# A minibinder against a DUF302 domain-containing protein

An arginine projecting from a helix, beside a short loop and a strand, marked the binding site on this DUF302 domain-containing protein from Terriglobia. The binder was a helical protein of 81 residues. All structures and effects on binding described here were computed, and only experiments could confirm them.

Target sequence: MLQTRSIHRLDQIEIGLRRAAALHGGSVLSASRMAAEAFTFTLCLSDLYAPLLASDTRFAAFLPCRIAACAHGNAVNLETISPREFCRILHRPELESLTAPLEEALRAIMDEAAQPTVRTAAVEAEHRATEDQVNMRAAVPQRIDCHGTKIEELAGVGTHDAQGG

Starting binder sequence: SEEKRRIIRRFVRILRRAIRILRRRGEDPSVAERALRHVERQGERHVDSGVSAEEFDRNMAALMFMAYEEHPEIFEAVMRE

Backbone model:
């Protein structure tokens, strides 16, 4: 298991995951609530998946990779199955070296998502007035669970409710 | 996808307007410029991917949010237009 822990709220972690995936050339394919305090995110990292699928198509049983975000008290745990464990399950330990780029990317994405920008905290401390509250709501989804409730005016303007595959 | 291209054009327009305002005020546009580059890369890489338009929109919003965090009043003003 790859694991990291965050003191930040689930909505901040979702934003961080989407941003970190994008900064690594990928994207979030889906976000789903699995239980009251448990959410899962699937990632599109096709360039990192391709070498695994070329070596053994049974890797499709584990891809796309999923990151669980589970709230426990004042913290959120981010967890995913290490890609090296896919090799153990498939009885192909000789393929573990092929998983290293994917494992490195997943670890980086999770660590980045667990540590949202320091500047957000500094900006909030300097701009605790009413204006900061308005600006936060305009750019970030208001009280949103992880089931893809729309990002406020920004995300909803000019978009539609298309369903992905 | 036409929907994803429309989403990209909207975020690019917001980011470009915000960058112009930042430069006019003498403020540092570098975070907004970085966000714009990544939005453009997402269009190149994922407009035809299996990502739904709804998830794609949320992914773009998360990218823009890094710049919003630096300059919330400017982005609020741009988005009202």
């Amino acid at each position: 298991m790859l694991q990291t822990r965050s003191i930040h709220r689930l909505d901040q972690i979702e934003i961080g995951l989407r941003r970190a995936a994008a900064l690594h050339g990928g994207s979030v394919l889906s976000a789903s609530r699995m239980a009251a305090e448990a959410f899962t995110f699937t990632l599109c990292l096709s360039d990192l998946y391709a070498p695994l699928l070329a070596s053994d198509t049974r890797f499709a049983a584990f891809l796309p990779c999923r990151i669980a975000a589970c709230a426990h008290g004042n913290a959120v745990n981010l967890e995913t199955i290490s890609p090296r464990e896919f090799c153990r399950i498939l009885h192909r330990p000789e393929l573990e070296s092929l998983t290293a780029p994917l494992e490195e990317a997943l670890r980086a994405i999770m660590d980045e998502a667990a540590q949202p920008t320091v500047r957000t905290a500094a900006v909030e401390a300097e701009h605790r007035a009413t204006e900061d509250q308005v600006n936060m709501r305009a750019a970030v989804p208001q009280r949103i669970d992880c089931h893809g409730t729309k990002i406020e005016e920004l995300a909803g303007v000019g978009t539609h409710d298309a369903q992905g595959g | 996808s036409e929907e994803k291209r429309r989403i990209i054009r909207r975020f690019v327009r917001i980011l470009r307007r915000a960058i112009r305002i930042l430069r006019r005020r003498g403020e540092d546009p570098s975070v907004a410029e970085r966000a714009l580059r990544h939005v453009e890369r997402q269009g190149e890489r994922h407009v035809d991917s299996g990502v739904s338009a709804e998830e794609f929109d949320r992914n773009m919003a998360a990218l823009m949010f890094m710049a919003y965090e630096e300059h919330p009043e400017i982005f609020e003003a741009v988005m009202r237009e």

The arginine, R18, shared its target helix with I15, R19, A22 and L23. Target residues G25 and G26 formed the loop, and S27 to S30 followed in a strand. Binder helices 2 and 3 lay across this surface. Each variant was made from, and compared with, the best design up to that point, called the template. All mutations were in the binder.

## Binder helices 2 and 3

A53S, in helix 3, was predicted to leave binding about the same, and the template was kept. The pose shifted, but neither alanine nor serine made steady contact with the target, so the added hydroxyl apparently had little to act on.

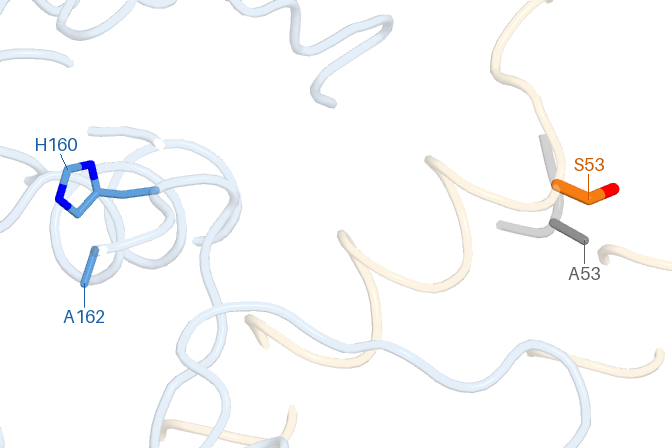
The A53S mutation near target H160 and A162, with the old side chain in gray, the new one in orange and target residues in blue. Throughout, dashed lines are the polar contacts of just the one model drawn; the discussion ignores those that don't recur across predictions.

A62E, further along helix 3, was predicted to diminish binding greatly and was discarded. The alanine had nestled against target I15, R18 and R19. With glutamate, the binder could not be placed with confidence, so its contacts were unknown. An acid might seem a good partner for arginines, but the space probably could not hold so long a side chain.

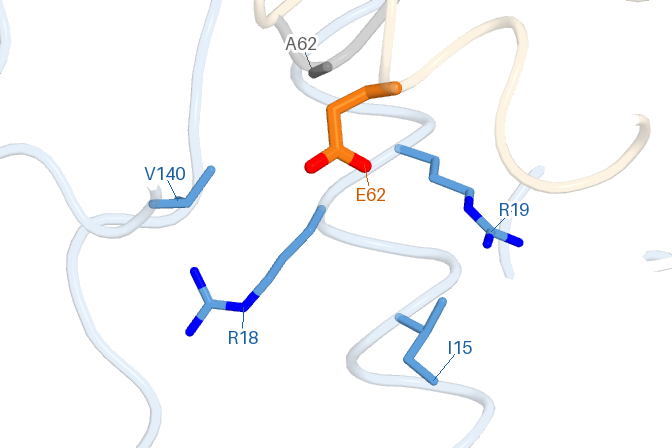
The A62E mutation with target I15, R18, R19 and V140.

Predicted binding was diminished by H46T in helix 2, which was also set aside. The histidine had hydrogen-bonded to the backbone of target G25 and rested on G26 and S27. Threonine only grazed S27, and the binder adopted a different pose. The short, branched side chain seemed unable to cover the glycine loop as a ring could.

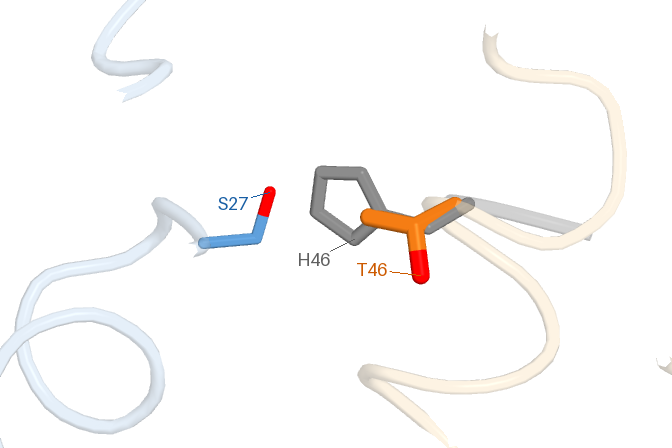
The H46T mutation beside target S27, with the old binder overlaid on the new pose.

A62V was predicted to diminish binding, though less than glutamate had, and the alanine stayed. Valine still lay against target I15, R18 and R19, and its backbone formed a hydrogen bond with R19. The pose shifted, bringing binder H46 onto target C44. These contacts did not explain the loss, but both replacements at position 62 were consistent with a tight space best filled by a small residue.

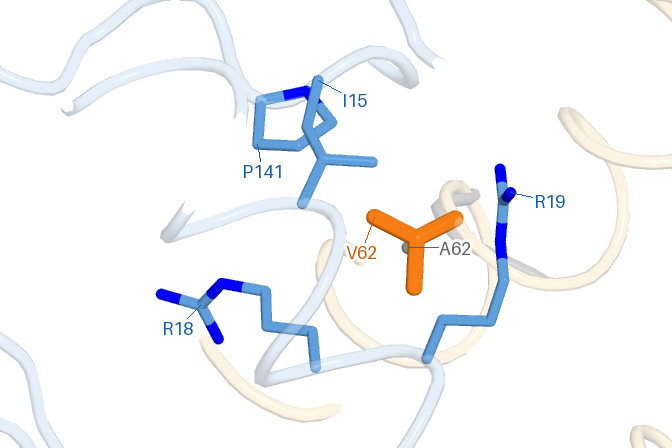
The A62V mutation with target I15, R18, R19 and P141, the old binder superimposed on the new pose.

## Around the target's strand and glycine loop

Together, V51I in the loop before helix 3 and R58K within that helix were predicted to boost binding, and this variant became the template. Isoleucine rested on target L29, as valine had, with a slightly larger hydrophobic side chain. Lysine remained against the like-charged target R18 but lacked the arginine's contacts with target G148 and T149. In the shifted pose, binder Q42 and N59 gained hydrogen bonds to target S27, while binder E55 left L29. A better fit along the strand may have helped, but neither mutation could be credited alone.

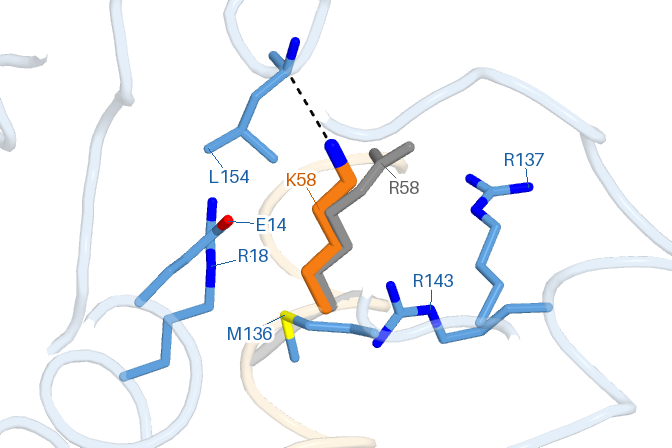
The R58K mutation with target E14, R18, M136, R137, R143 and L154, the old binder overlaid on the new pose.

H46Y was predicted to boost binding and was carried into the template. In the preceding model, the histidine had lain on target G26, S27 and C44 without its earlier hydrogen bond to the G25 backbone. Tyrosine covered the same residues and restored that bond, although the pose shifted and binder E70 lost its salt bridge with target R119. Glycine leaves the backbone exposed, which suits a flat ring bearing a hydrogen-bond donor. Tyrosine's greater reach would account for its outperforming histidine, just as threonine had fallen short.

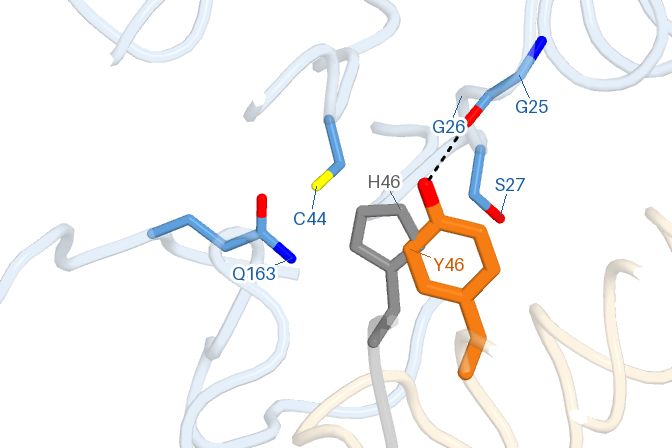
The H46Y mutation with target G25, G26, S27, C44 and Q163.

## Helix 3 and the loop before it

Combining the reversion K58R with F65Q left predicted binding essentially unchanged, so neither was adopted. The pose moved, but arginine sat against target R18 as lysine had, and glutamine took over the phenylalanine's contact with target I15. Both residues at position 58 put a positive charge beside R18, and this variant offered no clear reason to prefer either.

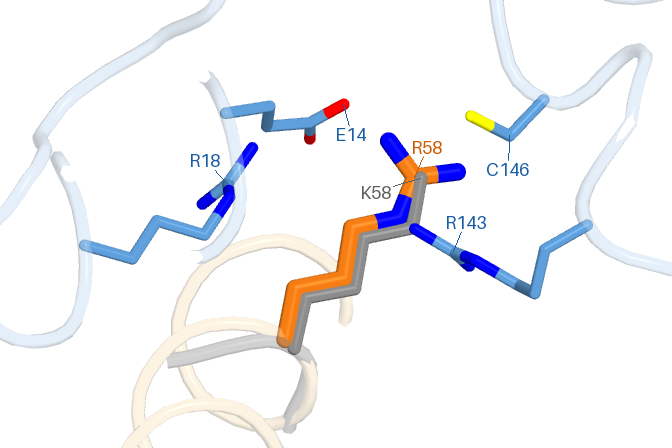
The K58R mutation with target E14, R18, R143 and C146, the old binder superimposed on the new pose.

F65Q alone was also predicted to have little effect, and the template retained phenylalanine. Glutamine again touched target I15 in a shifted pose, suggesting that this contact did not require an aromatic ring. The similar results with and without K58R implied that the reversion had mattered little.

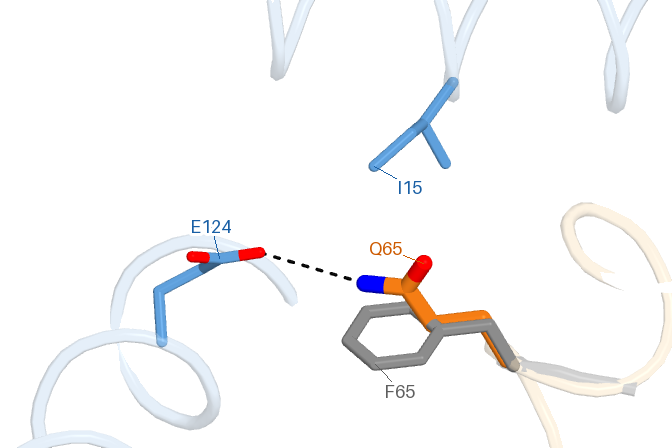
The F65Q mutation with target I15 and E124, the old binder overlaid on the new pose.

No appreciable change in binding was predicted for E55D, which was not kept. Glutamate had formed a salt bridge with target R18 and leaned on S30. The shorter aspartate lost S30 but preserved the salt bridge and added a hydrogen bond to R18 through its own backbone. As the pose adjusted, binder E69 reached target T117. Either acid thus appeared able to pair with R18.

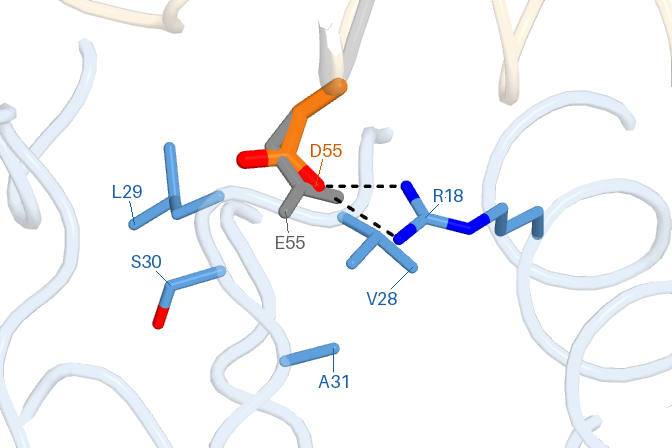
The E55D mutation with target R18, V28, L29, S30 and A31, the old binder superimposed on the new pose.

L63S was predicted to diminish binding sharply and was rejected. Leucine had covered target A22 and L23, whereas serine scarcely reached A22. With the accompanying shift, binder M66 came away from L23 and binder E69 lost its salt bridge with target R19. The leucine probably provided a hydrophobic anchor that also held its neighbors in place, a role that a small polar residue could not fill.

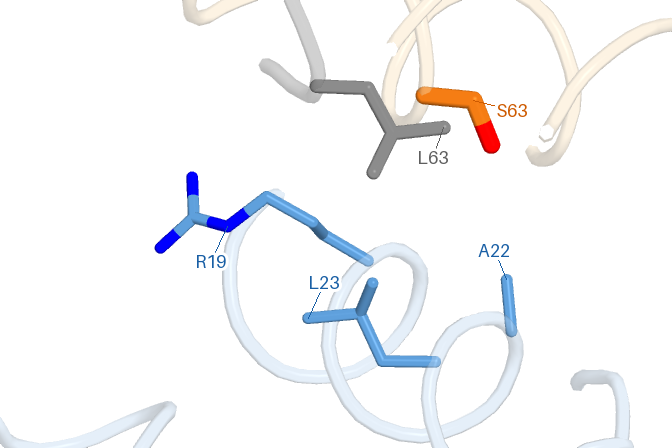
The L63S mutation with target R19, A22 and L23.

The loop mutation D48G was predicted to be neutral and was not carried forward. Neither residue engaged the target steadily. Removing a charge and adding backbone flexibility here shifted the pose with no evident cost.

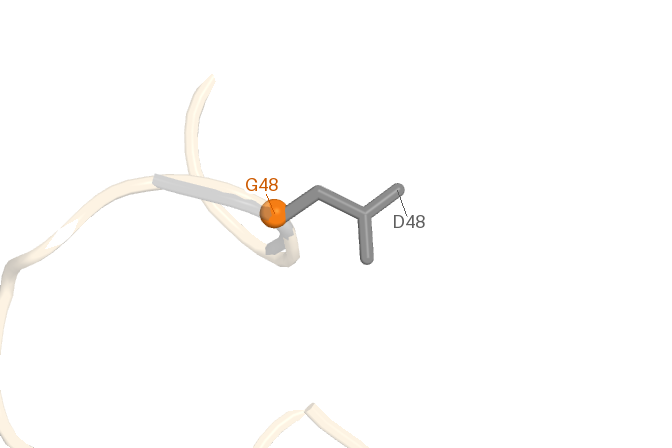
The D48G mutation, with the old binder overlaid on the new pose and no target residue close enough to draw.

N59D was predicted to diminish binding, so asparagine was retained. It had hydrogen-bonded to target R18, S27 and the V28 backbone. Aspartate kept the latter bonds and formed a salt bridge with R18, but the pose shifted. Binder Q42 lost its bond to S27, binder L63 and M66 left target L23, and binder R37 approached the like-charged target R128. New contacts of binder E55 with target L29 and binder L63 with target R19 evidently did not compensate. A neutral amide, which both donates and accepts hydrogen bonds, may have suited this enclosed position better than a charge.

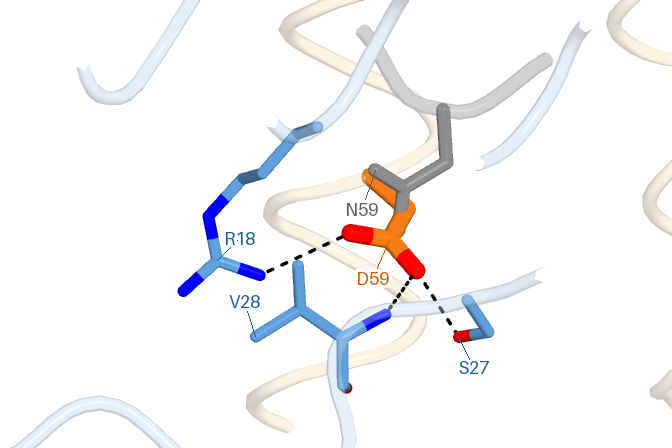
The N59D mutation with target R18, S27 and V28.

## The flanks of the interface

Pairing Q42A in helix 2 with E69L in helix 3 diminished predicted binding, and the template stood. The glutamine had rested on target A22 and hydrogen-bonded to S27 and the G26 backbone, while the glutamate had formed a salt bridge with target R19. Neither replacement held a steady contact. In the shifted pose, binder L63 and M66 lost target L23, and binder L63 replaced A62 against R19. The missing polar contacts were a plausible cause, but the cost could not be divided between the mutations.

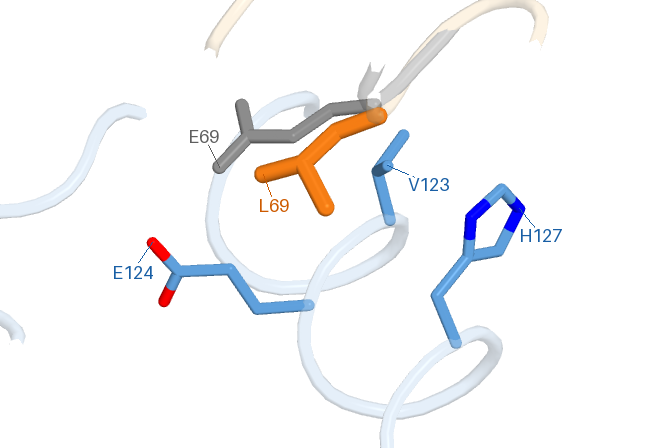
The E69L mutation with target V123, E124 and H127, the old binder superimposed on the new pose.

D48G together with E76D in helix 4 was predicted to leave binding much as it was, and neither was adopted. Although the pose moved, both positions lacked steady target contacts before and after mutation, consistent with their lying outside the interface.

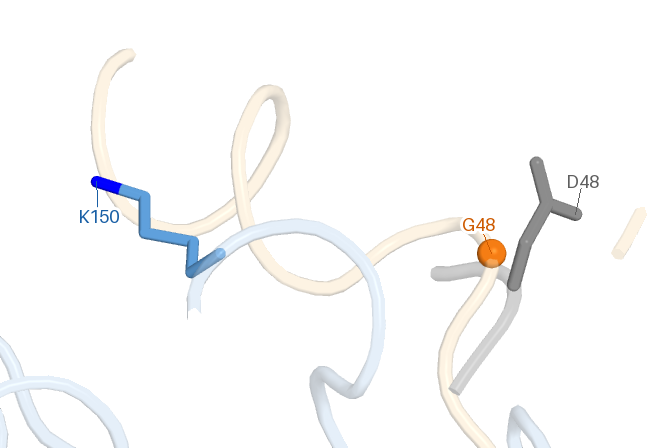
The D48G mutation near target K150.

For S49R in the loop combined with L63V, predicted binding was greatly diminished, and the variant was dropped. The serine had made no steady contact, and arginine merely brushed target C44 and S46. Valine lost the leucine's hold on target L23 and hardly met A22, and the binder took a different pose. The resemblance to L63S suggested that position 63 needed length as well as hydrophobicity, although S49R could have contributed.

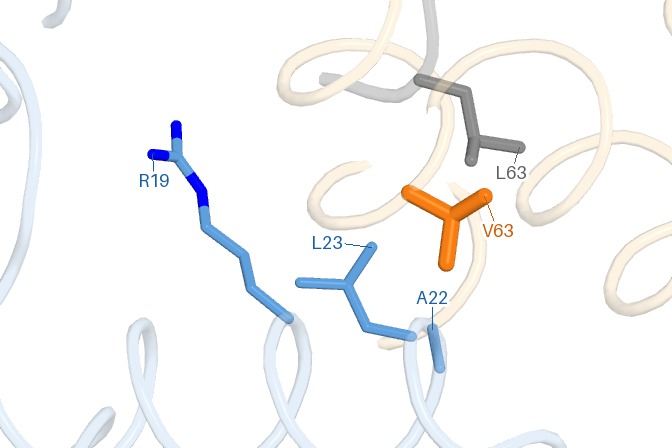
The L63V mutation with target R19, A22 and L23.

Q42Y with D57N in helix 3 had little net effect on predicted binding, leaving the template unchanged. Tyrosine kept the glutamine's contact with target A22 and its hydrogen bond to S27, and also lay against S27, but lost the bond to the G26 backbone. Unlike the unengaged aspartate, N57 hydrogen-bonded to target T130 and touched Q133. In the shifted pose, binder R45 bonded to target S46 and binder F65 met target A122 and A125, while binder M66 left target R19 and L23. These gains and losses may have offset one another.

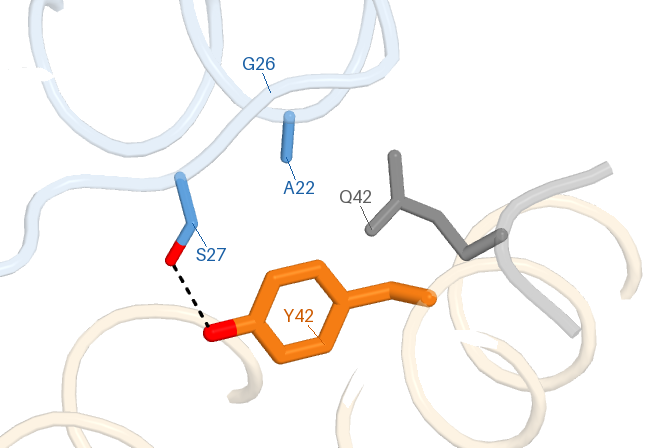
The Q42Y mutation with target A22, G26 and S27.

R34W in helix 2 was predicted neither to boost nor to diminish binding appreciably, and it was not retained. Arginine had only skimmed target L23, whereas tryptophan lay against R19, L23 and E126 and hydrogen-bonded to E126. However, the pose shifted, binder A62 and M66 lost target R19, and binder L63 lost L23. The bulky ring seemed to exchange existing contacts for new ones on the same target residues.

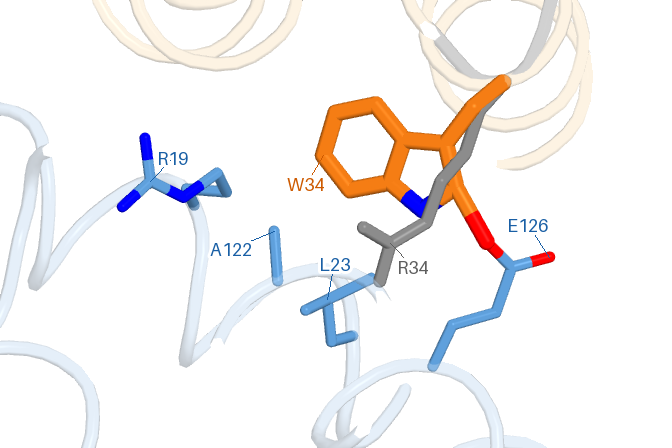
The R34W mutation with target R19, L23, A122 and E126, the old binder overlaid on the new pose.

## The resulting interface

The best design overall carried H46Y, V51I and R58K. It was predicted to bind far better than the starting design, and its interface was modelled with confidence.

Final binder sequence: SEEKRRIIRRFVRILRRAIRILRRRGEDPSVAERALRHVERQGERYVDSGISAEEFDKNMAALMFMAYEEHPEIFEAVMRE

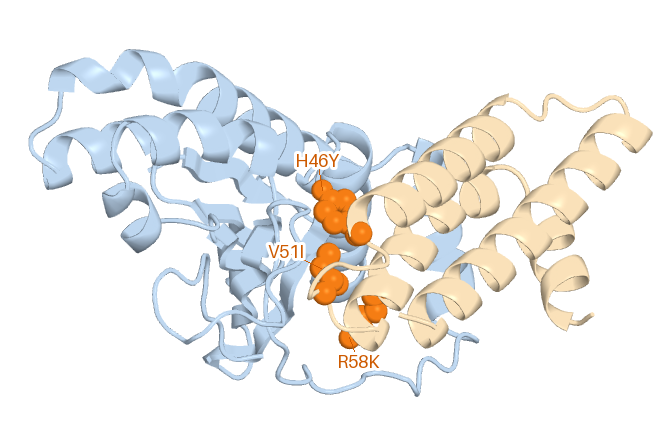
The whole final complex, with the target in pale blue, the binder in pale orange and side chains that differ from the start as orange spheres.

Against the target helix, the predictions favored a small residue at binder position 62, where alanine fitted against I15, R18 and R19, and a long hydrophobic one at position 63, where leucine covered A22 and L23. Binder H38 and M66 also lay on L23, though neither was varied. Target R18 was best met by a neutral amide at position 59, which also bonded to S27 and V28, and by an acid of either length at position 55.

Over the target's glycine loop, the predictions favored tyrosine at binder position 46, with binder R45 alongside bonding to the target's G25 backbone and forming a salt bridge with D47. Isoleucine at position 51, against target L29, was supported only jointly with K58. The evidence was likewise joint for keeping a hydrogen-bonding side chain at position 42, toward target S27, and an acid at position 69, toward target R19. Binder positions 34, 48, 53 and 65 tolerated the replacements tried.

The predictions argued against enlarging position 62, shortening position 46 or 63, and placing an acid at position 59. New contacts brought no predicted gain when they came at the expense of the binder's hold on target L23.